# Fitting a minibinder to the epsilon subunit of acetyl-CoA decarbonylase/synthase

A tryptophan sits midway along a helix of our target, with greasy neighbours around it and a lysine, histidine and tyrosine farther along. The protein is the epsilon subunit of an archaeal acetyl-CoA decarbonylase/synthase complex, and the binder is a 77-residue miniprotein that faces it with two helices.

Target sequence: MATDPWQRAEIPGPVKASVITKSDVVVALLKKAKRPILVVGHEAAKMDIGGEKLIDYIIRLAKAKNIPVVATAHTIKEFVDRGYTPAAWMPAVDIGQRLLDPEWKGLDGQGQYDLALFVGMPYYMEWVILASLKHYALNTKTISLDRYFQPHATWSFPNLSVDEYRKRLKEVLEKLGGE

Starting binder: GERIMREIRRILREIMRILFKIAEKIIEIMEELEEDDDDDDDELIEELKEILPIIMNAVDNISDFLEELERRERENQ

Co-folded model of the target and the binder:
Amino acid sequence: MATDPWQRAEIPGPVKASVITKSDVVVALLKKAKRPILVVGHEAAKMDIGGEKLIDYIIRLAKAKNIPVVATAHTIKEFVDRGYTPAAWMPAVDIGQRLLDPEWKGLDGQGQYDLALFVGMPYYMEWVILASLKHYALNTKTISLDRYFQPHATWSFPNLSVDEYRKRLKEVLEKLGGE
Amino acid sequence: GERIMREIRRILREIMRILFKIAEKIIEIMEELEEDDDDDDDELIEELKEILPIIMNAVDNISDFLEELERRERENQ
């Protein structure tokens, strides 16, 4: 792939993700969600954001709103080593397929999720899952919390430098704690 | 007329589902290859990464066309 990932995802369509320009959007969506879920890809433990790992921010986010975390195959150890137990672990395609299934009863048997957040996945893997959810999981809204724009999410950050990304994640955490 | 347009929309939705299924299979293969420590898989992973956008561009084009057809149907009601 020779181009920026989001340029290939800009092929015409009238519905693209709303760009998250203010952290308040993420905060408001989390406060409104009845059944949020956070899906974490294997890159989260590897990515440095200004001297901290992305996974450390994810753990704080999950704790702030008691969001169940699904760790994809290679991240479960990284969560446990940091003293945090995810609600589940499974391959990324598996959780994607469960979110698509209107009959899925959730990780806890209490029903499907109404807000799914995605972070730390390889770009095209996240892109495919978000596109599928956009077209077939009409009752679930999605947020991409990665630093590259994901057009098939309901909301996504714009393309961000690592420093901008760190600031945005910190703002979300601060506003969840201050509200 | 109206029956033909319904059938065209049905066929295009089915094609889109097939394309998503192919893309999901490619992702499953890529996940399995990345878990394997075999360096020979790196070239295959890169080739699969080149195919994925082509498939997803086709999905986007079909989706756009379906939305336009649905818009026209609402205006004709």

Each mutant is made from the running best and compared with it. All structures and binding effects here are computed, not measured in a lab.

## 1. Ile27Val/Glu31Met

With Ile27Val/Glu31Met, the modelled interface deteriorates, and no reliable pose emerges. In the starting binder's first helix, Ile27 rests against the target's Val93, Met125 and Val128, while Glu31 hydrogen-bonds to the backbone of target Ala92. Valine offers less bulk and methionine is a poor hydrogen-bond partner, so either could be responsible.

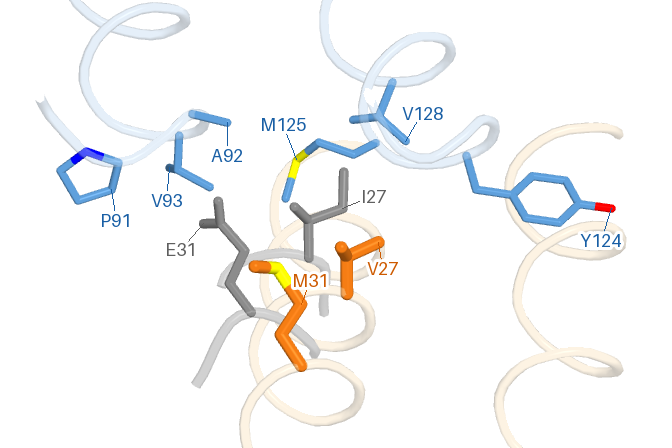
Ile27Val/Glu31Met near target Ala92, Val93, Met125 and Val128, with old side chains gray, new ones orange and target residues blue. These views use one predicted model apiece and draw its polar contacts as dashes; only those that persist from model to model count as bonds in the text.

## 2. Phe20Tyr/Glu67Lys

The Phe20Tyr/Glu67Lys mutant is predicted to bind worse, and its placement is uncertain. Phe20, on the first helix, originally nestles among target Ala131, Ser132, His135 and Tyr136; Glu67, on the second, lies against target Pro14. An added hydroxyl may be hard to accommodate, but the charge reversal could matter too.

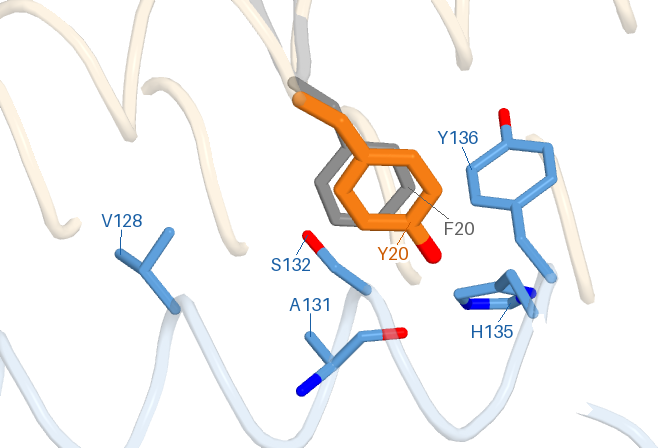
Phe20Tyr, laid onto the earlier design's pose, near target Ala131, Ser132, His135 and Tyr136.

## 3. Glu31Gln/Glu35Asp

Under Glu31Gln/Glu35Asp, the modelled interface deteriorates, again without a trustworthy pose. Glutamine keeps Glu31's shape but lacks its charge, which may weaken the bond to the target backbone. Aspartate shortens Glu35, which had touched target His74. This pair alone cannot separate the effects.

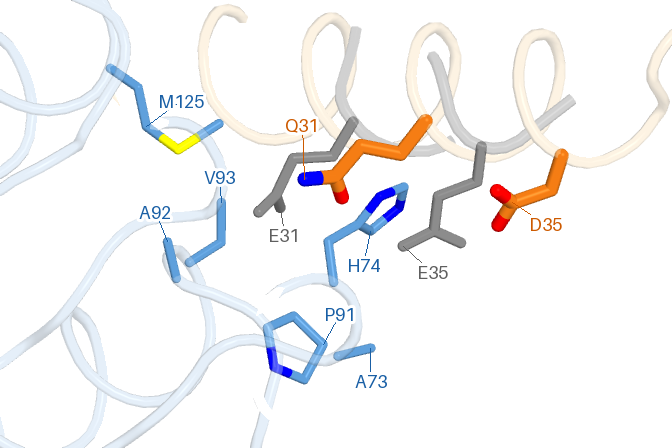
Glu31Gln/Glu35Asp beside target His74, Ala92, Val93 and Met125.

## 4. Glu28Ala

Glu28Ala leaves predicted binding about the same. Glu28 leans on target Val93, whereas alanine only grazes it. The pose shifts, and binder Glu24 gains a hydrogen bond to target Gln97, perhaps offsetting the loss. The starting design remains the running best.

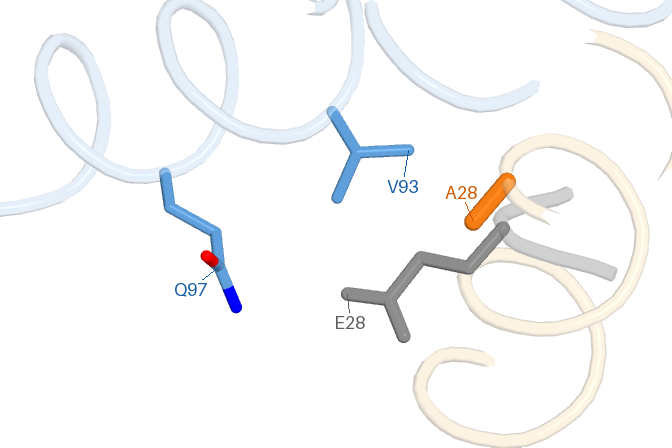
Glu28Ala next to target Val93 and Gln97.

## 5. Asn61Gln

The modelled interface holds steady with Asn61Gln. Neither amide makes lasting contact with the target from this second-helix position. The bond from binder Glu24 to target Gln97 appears here too, without evident benefit, and the edit is dropped.

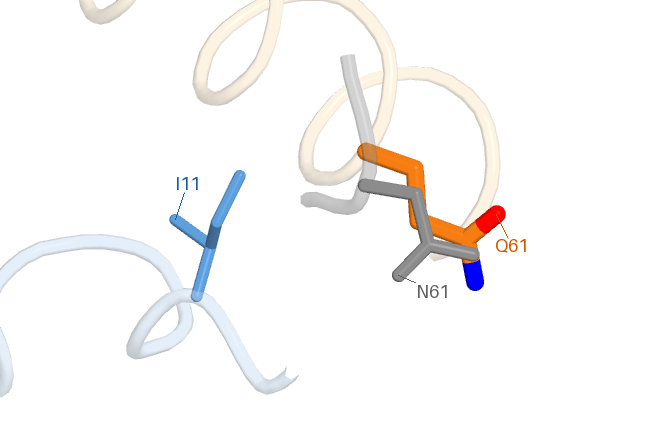
Asn61Gln with target Ile11.

## 6. Glu24Met/Ser63Glu

Glu24Met/Ser63Glu is predicted to bind far better and becomes the running best. Glu24 only skimmed the target, but methionine settles against Gln97 and Val128, a flexible, greasy chain suited to a partly nonpolar patch. On the second helix, Ser63 hardly reached target His135. The longer glutamate lies against that ring, hydrogen-bonds to it and forms a salt bridge with target Lys134.

Elsewhere, binder Glu31 gains a bond to the target's Val93 backbone, and binder Met30 and Lys49 meet target Tyr124 as Pro53 leaves it. Both edits plausibly help, though their shares are unknown.

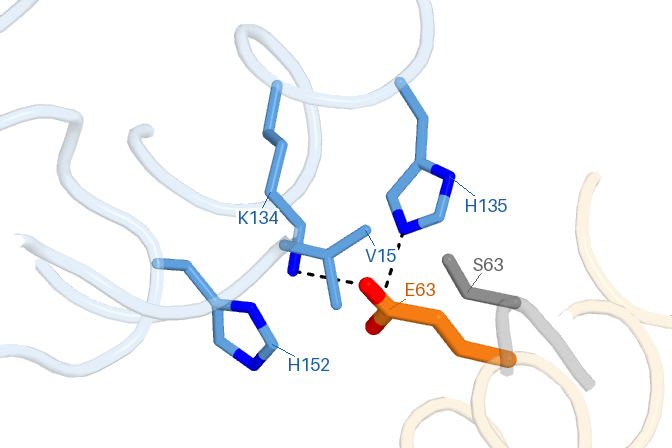
Ser63Glu beside target Lys134, His135 and His152.

## 7. Arg17His/Glu28Ile

Predicted binding is worse for Arg17His/Glu28Ile. The new first-helix residues keep their predecessors' target partners, Tyr136 and Val93 respectively, and binder Met24 also reaches Val93. However, binder Glu31 loses its packing against target Pro91 and Ala92 and its bond to the Val93 backbone. That indirect loss may explain the result.

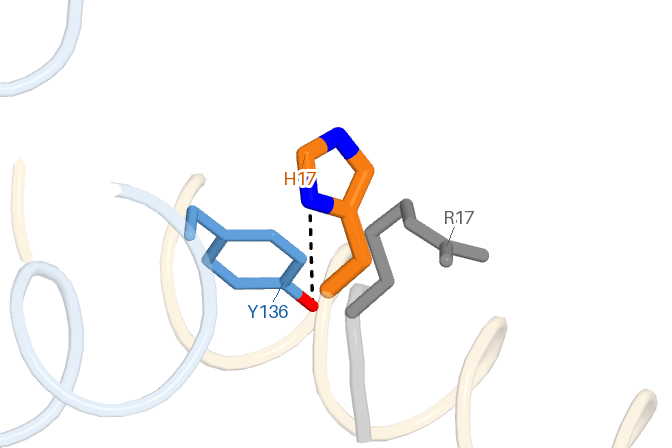
Arg17His next to target Tyr136.

## 8. Pro53Lys/Glu63Val

With Pro53Lys/Glu63Val, the modelled interface deteriorates sharply. Lys53, on the second helix, reaches target Tyr124, where proline had no lasting contact. Val63 touches target Pro14 but can supply neither the salt bridge to Lys134 nor the hydrogen bond to His135. Losing the acid is the likelier cause, although neither edit is tested alone.

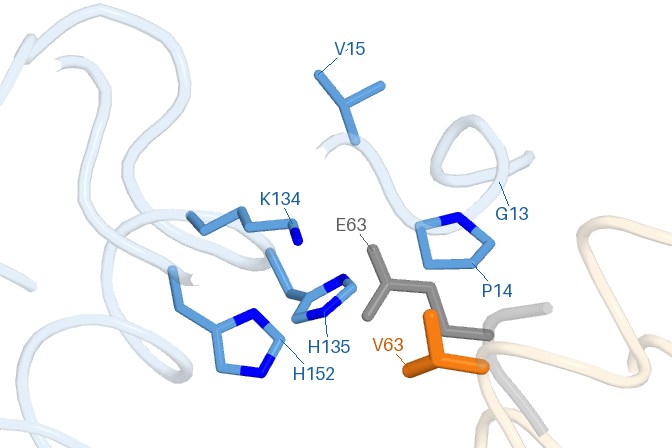
Glu63Val among target Pro14, Lys134 and His135.

## 9. Met30Leu/Glu67Ser

The modelled interface improves with Met30Leu/Glu67Ser, and both edits carry forward. Leu30, on the first helix, gives up methionine's steady contact with target Tyr124. Glu67 by now only brushes target Pro14, while serine fits against both Gly13 and Pro14, suggesting that a small residue suits this loop. Binder Arg17 and Glu35 also pick up target Trp6 and His74 respectively, so the source of the gain is uncertain.

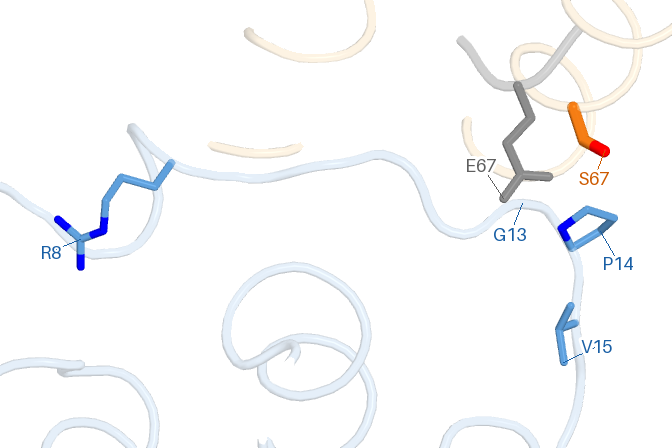
Glu67Ser beside target Gly13 and Pro14.

## 10. Phe20Leu

Phe20Leu is predicted to bind better, making it the running best. Leucine keeps the ring's contacts with target Ala131, His135 and Tyr136 but lets go of Ser132. Binder Arg17 gains a backbone hydrogen bond with Tyr136, and binder Met24 and Met56 gain packing on target Gln97 and Val128, while contacts with target Trp6, Ile11 and Trp127 fade. A somewhat smaller hydrophobic residue may let the helix seat more comfortably.

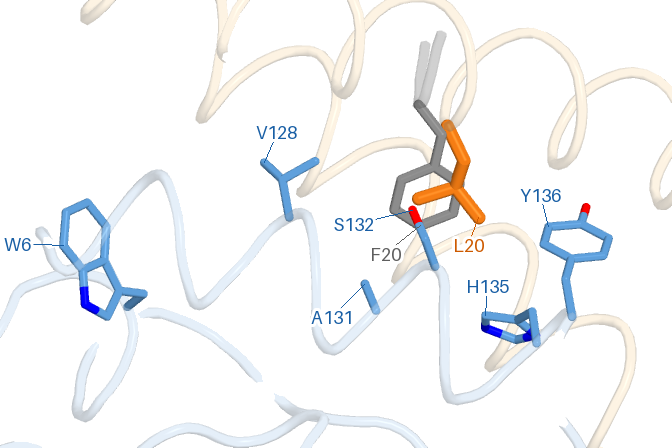
Phe20Leu among target Ala131, Ser132, His135 and Tyr136.

## 11. Glu7Lys

Glu7Lys makes little difference to predicted binding and is not kept. This position, early in the first helix, stays clear of the target with either charge. Binder Arg13 gains a backbone hydrogen bond with target Tyr136, while binder Leu20 slips off His135.

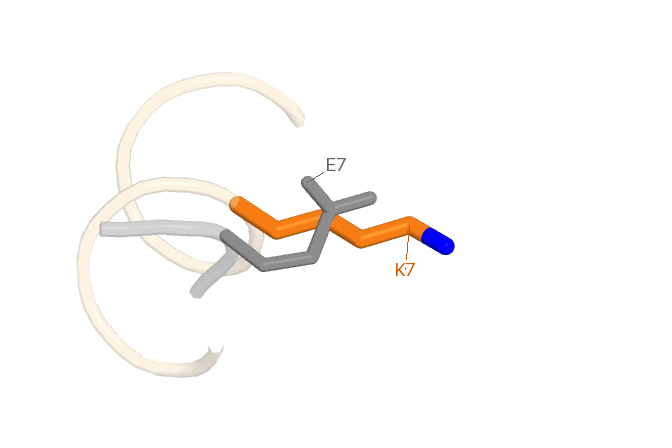
Glu7Lys, with no target residue near enough to draw.

## 12. Glu35Asp

With Glu35Asp, the modelled interface is essentially unchanged, so the running best stays. Glutamate only grazes target Ala73 and His74, and aspartate just His74. This tolerance hints that Glu31Gln caused the trouble in mutant 3, although the surrounding design has since changed.

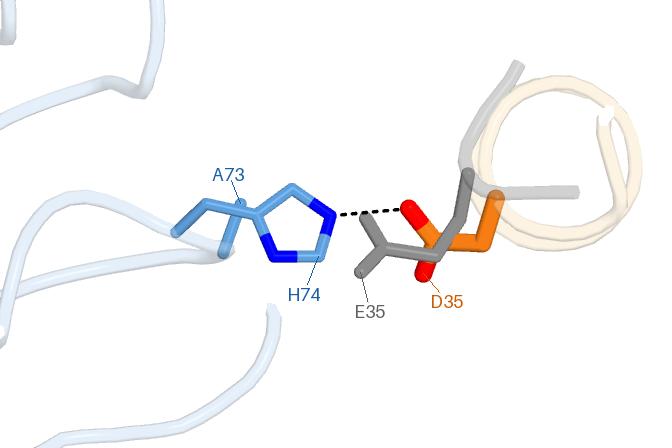
Glu35Asp near target Ala73 and His74.

## 13. Glu34Ala/Asp60Glu

Glu34Ala/Asp60Glu is predicted to bind about as well as the running best, and is set aside. Alanine removes a hydrogen bond from the first helix to target Tyr124. On the second helix, the longer Glu60 keeps aspartate's bond to target His152, packs against it and adds a bond to Trp127. The effects may cancel, or both may be small.

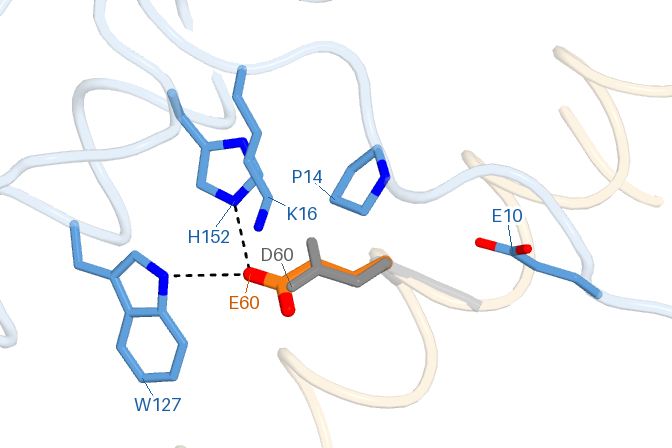
Asp60Glu near target Lys16, Trp127 and His152.

## 14. Leu20Ala/Met24Asn

Leu20Ala/Met24Asn is predicted to bind far worse, with no dependable pose. Leu20 had covered target Ala131, His135 and Tyr136, and Met24 had spanned Gln97, Val128, Ile129 and Ser132. Tiny alanine and short, polar asparagine probably leave this stretch underfilled, though the blame cannot be divided between them.

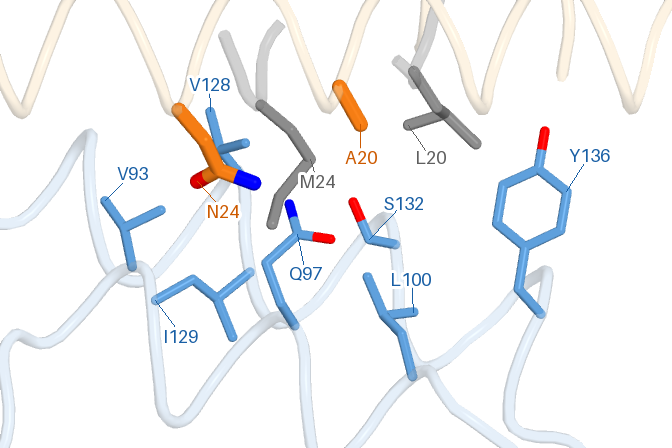
Leu20Ala/Met24Asn facing target Gln97, Val128, Ile129, Ser132 and Tyr136.

## 15. Met16Leu

With Met16Leu, the modelled interface improves, and the edit is kept. Both side chains lie against target His135 from the first helix. Binder Val59 and Asp60 gain packing on target Trp127, while Glu34 loses its bond to Tyr124 and Met56 leaves Val128. Leucine's lower flexibility and liking for helices may help, but the contacts offer no clear explanation.

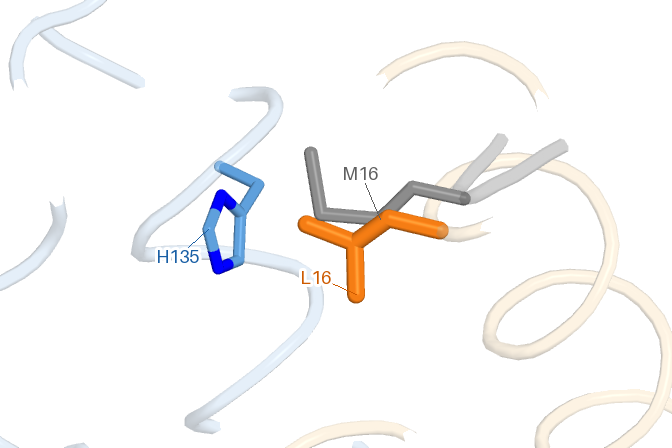
Met16Leu against target His135.

## What this target wants

The best design overall carries Met16Leu/Phe20Leu/Glu24Met/Met30Leu/Ser63Glu/Glu67Ser. It is predicted to bind far better than the start, with a confidently modelled interface.

Final binder: GERIMREIRRILREILRILLKIAMKIIEILEELEEDDDDDDDELIEELKEILPIIMNAVDNIEDFLSELERRERENQ

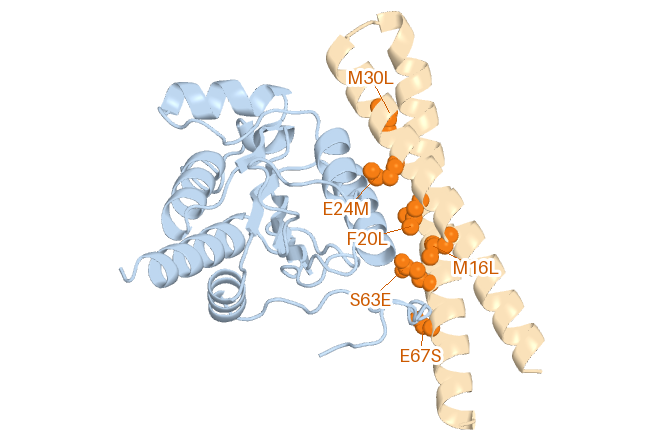
The final complex, with the target pale blue, the binder pale orange and side chains that differ from the start as orange spheres.

The predictions favor a hydrophobic stripe along the binder's first helix: Leu16 and Leu20 against target His135, then Ala23, Met24 and Ile27 around target Val128. Leucine beats methionine at 16 and phenylalanine at 20. The target's aromatic rings get further cover, Tyr124 from binder Leu30, Lys49 and Leu52, and Trp127 from Met56 and Val59.

Around that core, the models favor well-placed acids. Binder Glu31 bonds to the target backbone at Ala92 and Val93, Asp60 engages target Lys16 and His152, and Glu63 reaches Lys16, Lys134 and His135. Binder Arg17 holds on to target Tyr136, and a small residue at 67 appears to suit the loop around target Pro14. Binder positions 7, 35 and 61 tolerate the swaps tried.

The warnings come from paired edits, so they are less certain. The predictions favor keeping the acids at binder positions 31 and 63, avoiding tyrosine at 20, and not whittling positions 20, 24 and 27 down to residues too small to fill the hydrophobic stripe.